# Designing a minibinder for a DUF2321 protein from Stella humosa

This site on the DUF2321 domain-containing protein of Stella humosa poses a problem of mixed chemistry. It is built largely from loops, where nonpolar side chains sit among serines, acidic groups and exposed backbone. A binder has to cover the greasy parts without leaving buried polar groups unpaired.

Target sequence: MGAYCTAQVCLNGHCIASMAEDSPGLLSKYCGQCGAATILKCPSCQAGIRGYFYVPGVISISEYHPPSFCFSCGSAFPWTASRLRAAEDLVDEMDELSDDEKRTLKQSVAEMTRDTSATELASVRYKKLLGKAGKGIGTALNSVTVSVITEAAKRLLL

Starting minibinder, 66 residues: SRTLRTFRRYREEFAEEMLRAGPEELGDVAQDFYRKLVRETRSEKRGRRILKLMLPYYLRELARRA

Folding the sequences together gives this model.
């Protein structure tokens, strides 16, 4: 049966170590890439951040990607919350959209962070409303959106 | 490069440990070595790259003993 190691991740979502127990020498108070503080535990519930998935007798050398949400309590991790807030701020700058359209676009980004029955419709709405935005702001929103949504949602936006 | 220097430094040890292991132990041996490489290089990315170089080297050594 497999088990998760603990990960250390910075507040901007850079993985410091995906196997904190095995490599304590890699641990750091601050990220070498961006300078942000690092955490080992969910800030909301204190559960350890899931790291590398260990299965006895099996080797996986895939790159570790920090999760968007805590598996213990469901809260968004700081890097997820920051990316969603950045997306919302970009939507608020889209003067081409009505207030209702801005709300729908923000909701569509949030709905694409999870794989649910709503994800496909969210992707359709996102693409329609993004097409009304100015090119610069639309490109910036799409960049932030891709950084926070699921792989299934990314494929729907192709 | 640093990746190639570390590969050359440890490739023979890796191959010998893998050749000594039974078939059911190969995954565990590779996992332990990966963790060692991560500690030695202080980099998970470099550890993965080095292990990817070591597996073909081991397979060549295995074939040579056939």

Nothing here is measured; every structure and outcome is a computed prediction.

At the start, binder helix 2 lies against target Met19, Asp22, Tyr54 and the loop around Ile59. Helix 3 reaches target Ala17 and Ser18, along with Ile59, Ile61 and Glu63. Each step makes one or two swaps in the running best and is compared with it.

## Helix 2 beside target Met19 and Asp22

Step 1 combines Q31R and L37A, and the modelled interaction gets stronger. Binder Gln31 lies against target Tyr54, Val58 and Ile59 and hydrogen-bonds to the Val58 backbone. Arg31 keeps Tyr54, adds target Met19 and forms a salt bridge with Asp22. The pose shifts: binder Asp28 loses its bond to the target Gly57 backbone, while the backbone of binder Gly27 gains one to Tyr54. Binder position 37 has no steady contact before or after, so the new charge pair is a plausible cause, though the swaps are not separated. Both are carried forward.

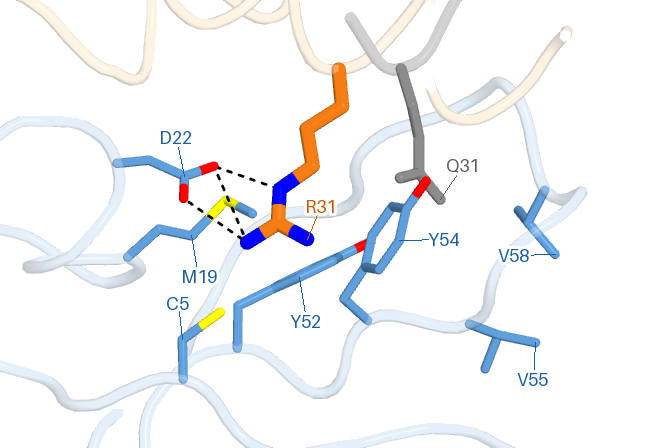
Q31R beside target Met19, Asp22, Tyr54 and Val58, with the old side chain gray, the new one orange and target residues blue. Only one of the repeated predictions is pictured each time, with dashes for its possible hydrogen bonds; only those that persist from model to model count as bonds in the text.

Step 2, Y34R, is predicted to bind worse. The ring of binder Tyr34 rests on target Met19 and Ile61, whereas arginine only grazes Met19, Tyr52 and Ser60. A broad aromatic face probably suits these nonpolar side chains better than a flexible, charged one. Tyr34 stays.

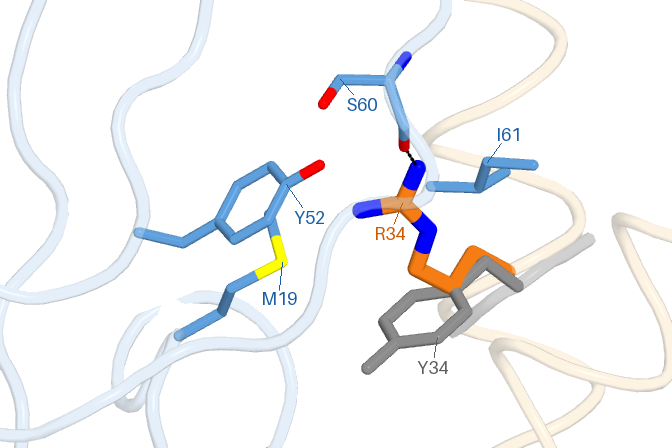
Y34R with target Met19, Tyr52, Ser60 and Ile61.

## Helix 3 and the target loops

With R48K in step 3, the design is expected to be a far weaker binder. Binder Arg48 runs along target Ile61, Ser62 and Glu63, and the lysine variant cannot be placed reliably. Since the charge is unchanged, the reach or flat guanidinium group of arginine seems to matter. Arg48 is retained.

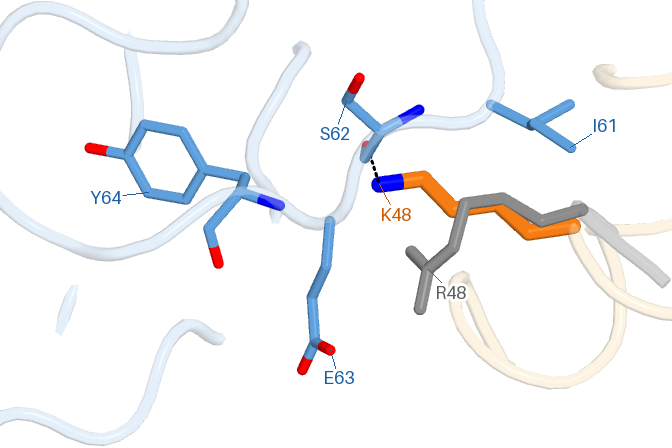
R48K next to target Ile61, Ser62, Glu63 and Tyr64.

Step 4 pairs E44N with L55F, and the modelled interaction gets much weaker. Binder Glu44 touches target Ala17, Ser18 and Leu26 and hydrogen-bonds to both the backbone and side chain of Ser18. Binder Leu55 covers target Ile59. The variant has no dependable pose, so the shorter polar group, the bulkier ring or both could be responsible. Neither swap is kept.

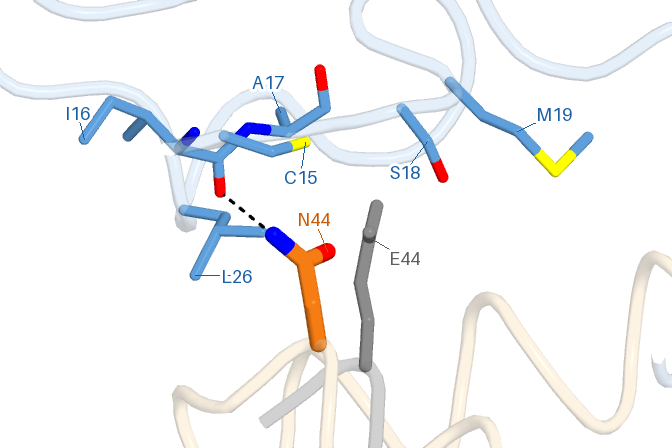
E44N among target Ala17, Ser18, Met19 and Leu26.

Step 5 makes E44T alone and is predicted to bind far more weakly. Again the binder's position is uncertain. Threonine can form hydrogen bonds, but it is short, branched and neutral, and probably cannot reach target Ser18 as the glutamate carboxylate does. The binder keeps Glu44.

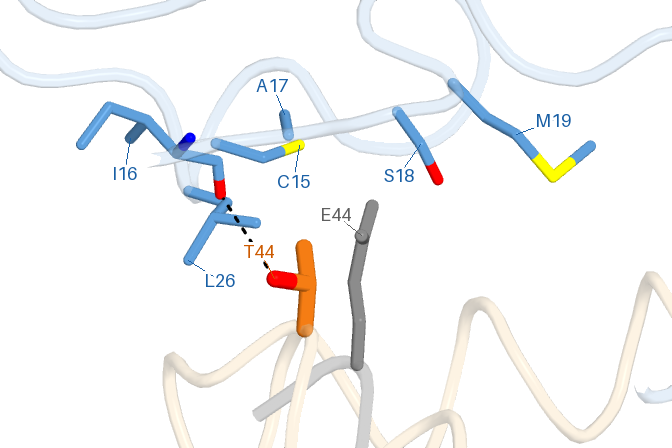
E44T with the target stretch from Cys15 to Met19, and Leu26.

## Across the face from target Tyr54 to Glu63

In step 6, D28E is predicted to bind better. In the running best, binder Asp28 on helix 2 hydrogen-bonds to target Tyr54, while the longer glutamate only brushes that residue. The contacts do not explain the gain. Glu28 joins the running best.

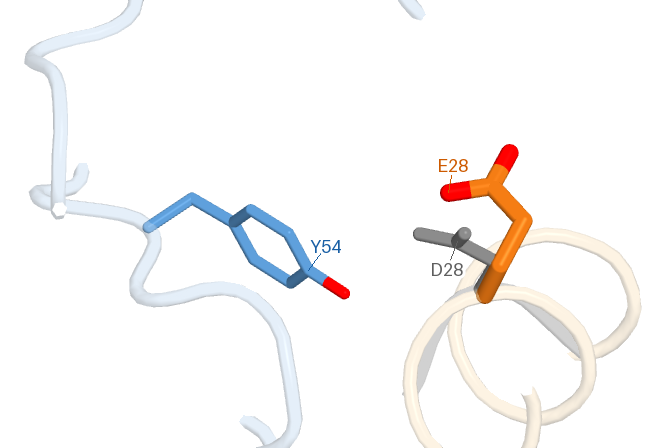
D28E beside target Tyr54.

Step 7 brings Y34L and R48K together, and the design is predicted to bind much worse. Binder Leu34 only skims target Met19 and Tyr54, giving up tyrosine's hold on Met19 and Ile61. Binder Lys48 leaves target Ser62 and Glu63 to lie against Met19, Tyr52, Ile59 and Ile61, with a hydrogen bond to the Ser60 backbone. The bond from binder Gly27 to target Tyr54 also disappears. The new lysine contacts apparently do not make up for the losses, and both swaps are dropped.

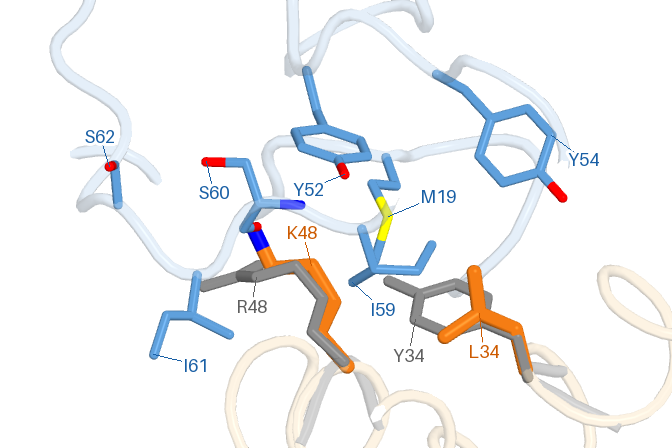
R48K and Y34L, with the old binder laid onto the new pose, near target Met19, Tyr52, Tyr54 and Ile59 to Ser62.

Step 8, L26R with R31F, is expected to give a weaker binder. On helix 2, binder Leu26 has only a glancing contact with target Ile59, and Arg26 has no steady partner. Binder Phe31 sits against target Met19, Tyr54 and Ile61 but cannot form a salt bridge with Asp22. Binder Arg39 and Arg42 gain hydrogen bonds to the target backbone at Asp22 and Gly25 respectively, while binder Gly27 loses its bond to Tyr54. The running best stands.

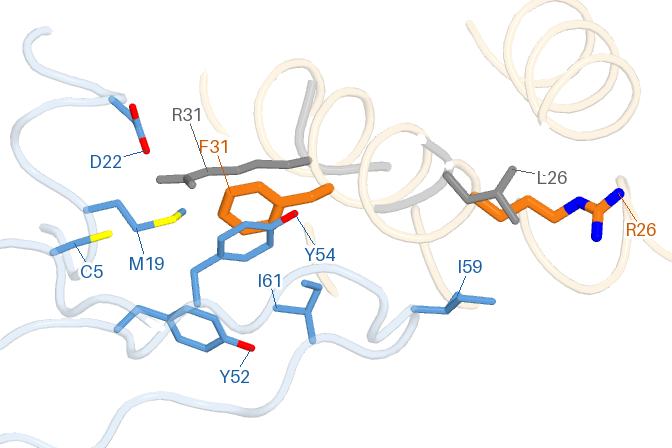
R31F and L26R with target Met19, Asp22, Tyr54, Ile59 and Ile61.

Step 9 isolates R31F, and the modelled interaction gets far weaker. The ring nestles among target Met19, Tyr52, Tyr54 and Ile59, yet the salt bridge from binder position 31 and the Gly27 hydrogen bond are again missing. Nonpolar contact seems a poor substitute for these polar links. The milder loss in step 8 suggests that binder Arg26 partly compensates, although it has no steady contact to show how. Arg31 stays.

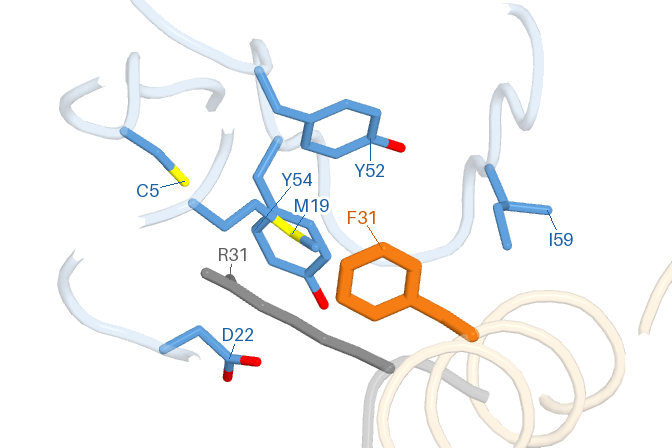
R31F among target Met19, Asp22, Tyr52, Tyr54 and Ile59.

Step 10 applies R48K to the binder that now carries Glu28, and it is predicted to bind far more weakly. As in step 3, replacing the arginine that lines target Ile61, Ser62 and Glu63 leaves no trustworthy pose. The swap is discarded.

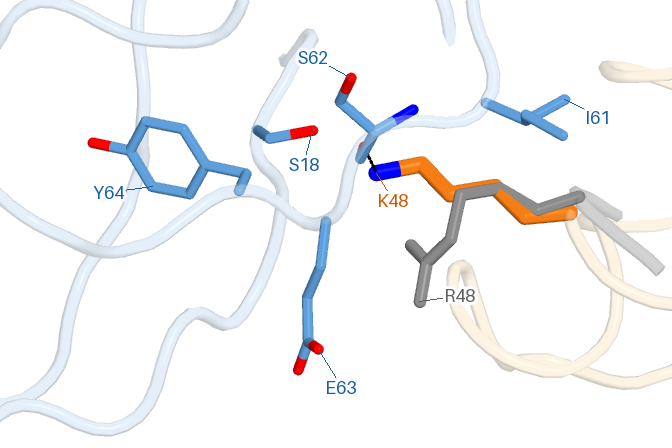
R48K with target Ser18 and Ile61 to Tyr64.

With L26E and R31S in step 11, the design is predicted to bind much worse. The complex is too uncertain to yield new contacts. Serine lacks the length and charge with which binder Arg31 reaches target Asp22, and glutamate puts a charge near nonpolar target Ile59. Either could contribute, and neither is kept.

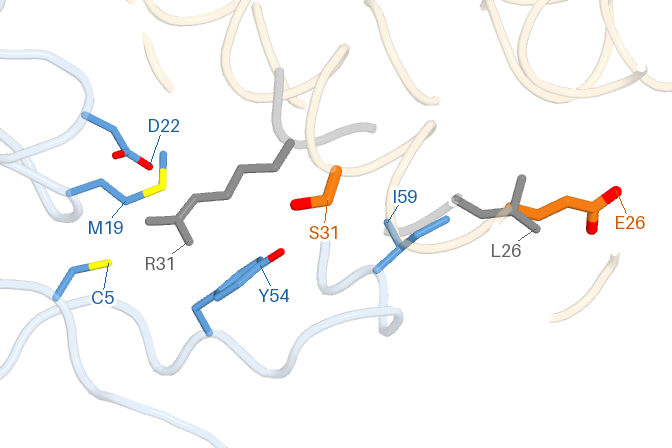
R31S and L26E near target Met19, Asp22, Tyr54 and Ile59.

Step 12 introduces A30S and Y34E, giving what is expected to be a far weaker binder. On helix 2, binder Ala30 meets target Ile59, and Tyr34 covers target Met19 and Ile61. The variant finds no convincing placement. Both swaps put polar groups against hydrocarbon, where shedding water is likely to be costly, but their shares of the loss are unknown. The running best is unchanged.

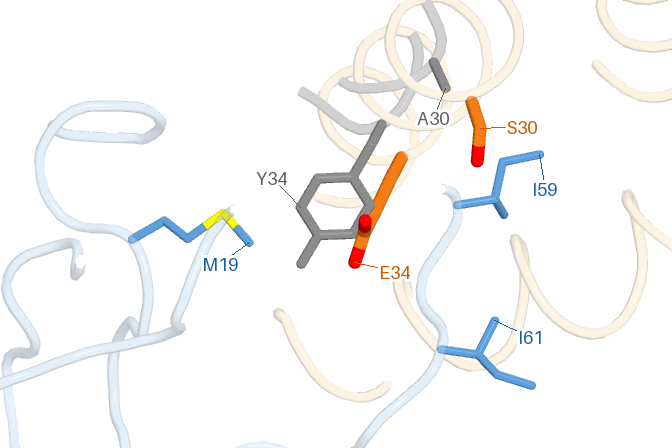
A30S and Y34E facing target Met19, Ile59 and Ile61.

## Helix 2 and neighbouring helix 1

In step 13, E28A and R35L together are predicted to bind more tightly. Binder Ala28 lightly touches target Tyr54, as Glu28 does, and also Pro56. Binder Leu35 stays against target Asp22 but gives up the salt bridge made by Arg35, and binder Arg31 loses contact with target Met19. Because Arg31 still pairs with Asp22, another positive charge there may be dispensable. Alanine and leucine also suit a helix, but the contacts give no clear reason for the gain and neither swap can be credited alone. Both enter the running best.

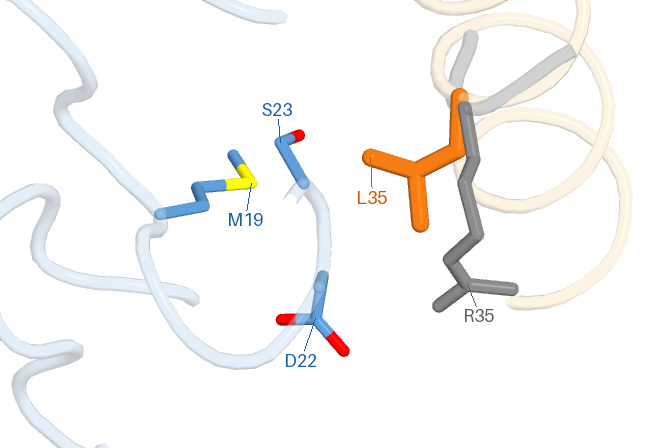
R35L beside target Met19, Asp22 and Ser23.

Step 14 makes F14L in helix 1, and the modelled interaction gets weaker. Neither side chain has a lasting contact with the target, so the interface offers no explanation. The larger ring may help support the binder's own fold. Phe14 is retained.

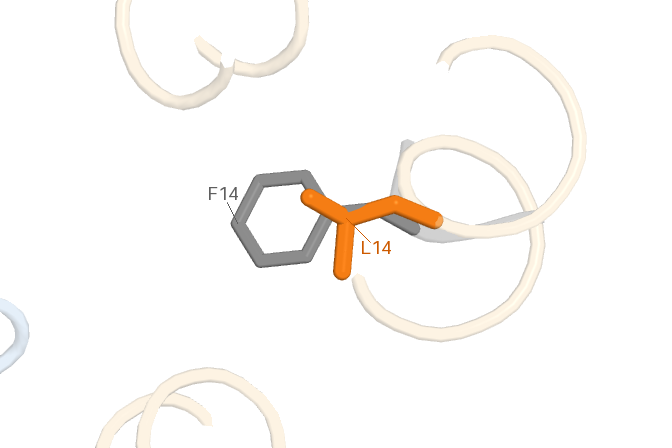
F14L, with no target residue close enough to be drawn.

Step 15, L19I with G27A, is predicted to bind far worse. Binder position 19, in helix 1, makes no steady target contact in either form. Binder Ala27 meets target Gly57 and Val58, but glycine's backbone bond to Tyr54 is gone, as is the contact between binder Leu51 and target Ser60. Even a methyl group may prevent the close approach that glycine allows, though an effect of Ile19 on the fold cannot be excluded. Both swaps are set aside.

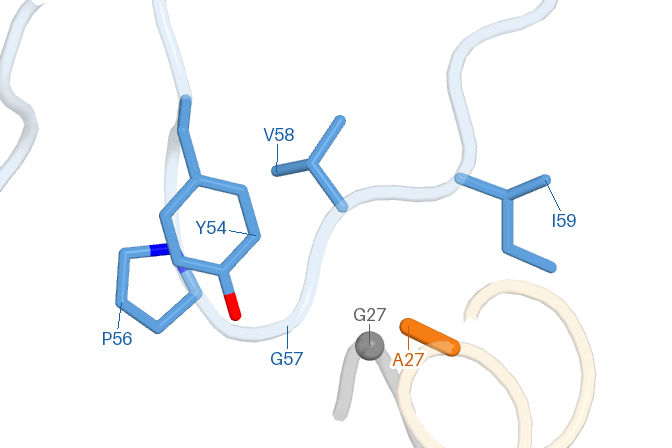
G27A with target Tyr54 and Pro56 to Ile59.

## The binder loop and the helices it joins

With R42L and E44N in step 16, the design is expected to be a much weaker binder. Binder Arg42, in the loop before helix 3, only grazes target Gly25 and Leu26, whereas Glu44 is hydrogen-bonded to target Ser18. No reliable pose emerges. That echoes the other replacements of Glu44 and makes its loss the likelier cause, though R42L is not tested alone. Neither swap is adopted.

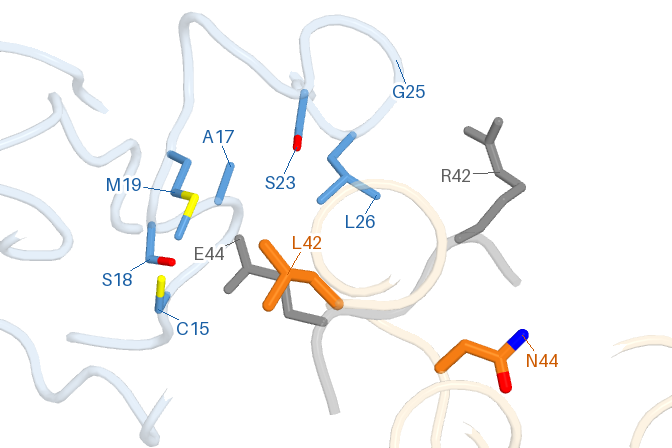
E44N and R42L, with the variant laid onto the earlier design's pose, near target Ala17, Ser18, Gly25 and Leu26.

Step 17 combines R31K and L51A, and the modelled interaction gets far weaker. Binder Lys31 preserves both the salt bridge to target Asp22 and the contact with Tyr54. On helix 3, binder Leu51 rests against target Ser60 and Ile61, which alanine no longer reaches. That lost packing is the visible difference, although lysine may carry a cost of its own. Arg31 and Leu51 remain.

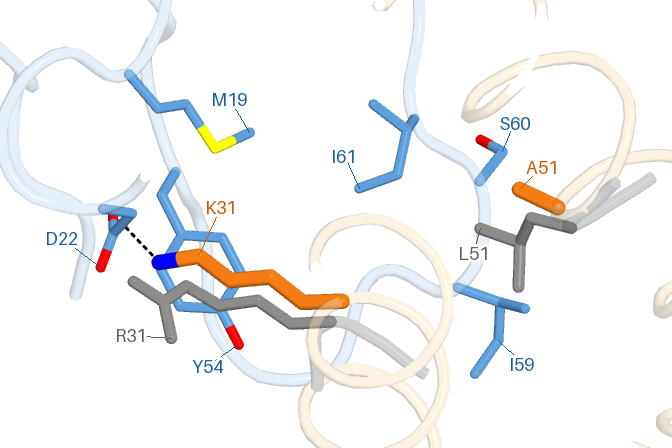
R31K and L51A with target Asp22, Tyr54, Ser60 and Ile61.

In step 18, R31Q and D32G are predicted to bind much more weakly. Binder Gln31 trades the salt bridge with target Asp22 for hydrogen bonds to Tyr54 and the backbone of Val55, Gly57 and Val58. Meanwhile binder Tyr34, Arg48 and Leu51 lose contact with target Ile61, Ser62 and Ser60 respectively. Binder position 32 has no steady target contact either way, but glycine there may loosen helix 2. The added hydrogen bonds seem not to offset these changes, and the pair is dropped.

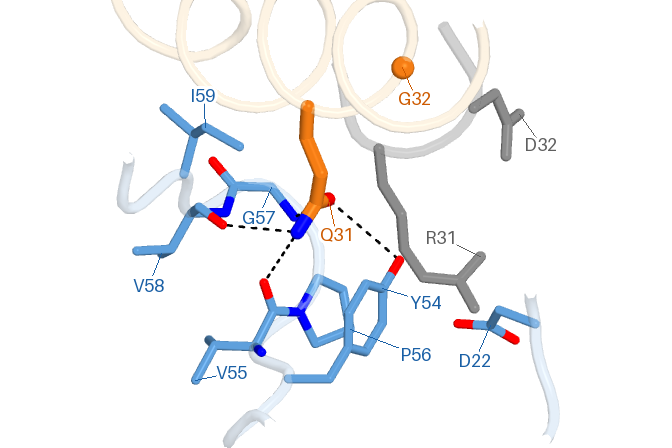
R31Q and D32G near target Asp22 and Tyr54 to Ile59.

Step 19, R42Y, is predicted to bind worse. Like arginine, tyrosine at this binder loop position only brushes target Gly25 and Leu26, so the contacts leave the loss unexplained. Arg42 stays.

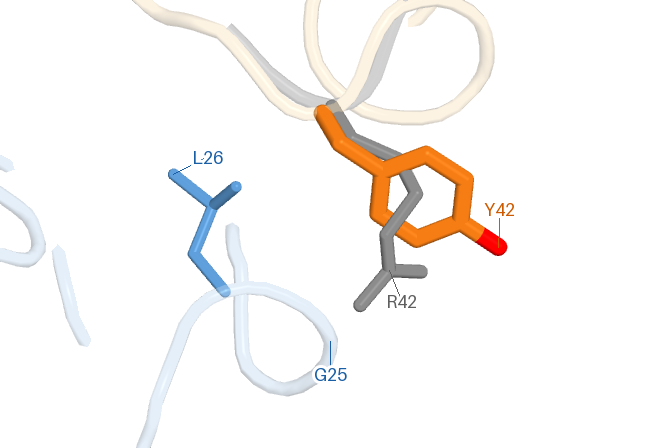
R42Y beside target Gly25 and Leu26.

## The whole interface

The best design is the one from step 13, which differs from the start by D28A, Q31R, R35L and L37A. It is predicted to bind far more tightly than the starting design, and its interface is modelled with confidence.

Final sequence: SRTLRTFRRYREEFAEEMLRAGPEELGAVARDFYLKAVRETRSEKRGRRILKLMLPYYLRELARRA

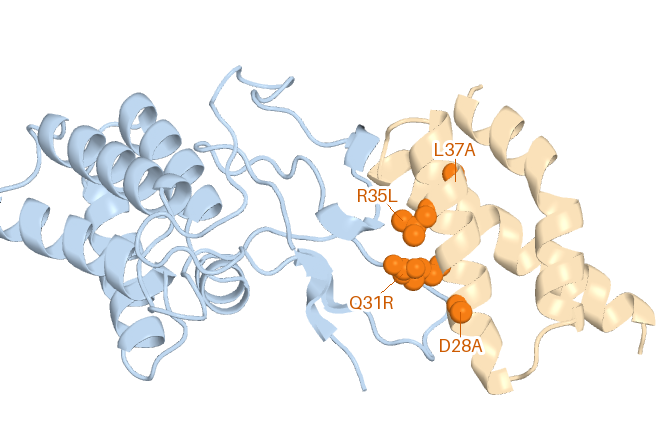
The final complex, with the target pale blue, the binder pale orange and side chains that differ from the start as orange spheres.

On binder helix 2, the predictions favor arginine at 31, long enough to pair with target Asp22 while lying against Tyr54. They also favor tyrosine at 34 over target Met19 and Ile61, and glycine at 27, whose backbone bonds to target Tyr54. Binder Ala30 and Val38 add nonpolar cover for target Ile59 and Leu26. Binder positions 28 and 35 can do without charge, at least when changed together.

On helix 3, they favor glutamate at 44 for hydrogen bonding to target Ser18, and arginine at 48 along target Ile61 to Glu63. Binder Leu51 and Leu55 cover the target loop from Ile59 to Ile61, though the evidence for them, as for Gly27 and Ala30, comes from paired swaps.

The predictions argue against short neutral residues at binder position 44, lysine at 48, phenylalanine at 31 and charged residues at 34. They also favor keeping binder Phe14 and Arg42, even though these make little or no contact with the target.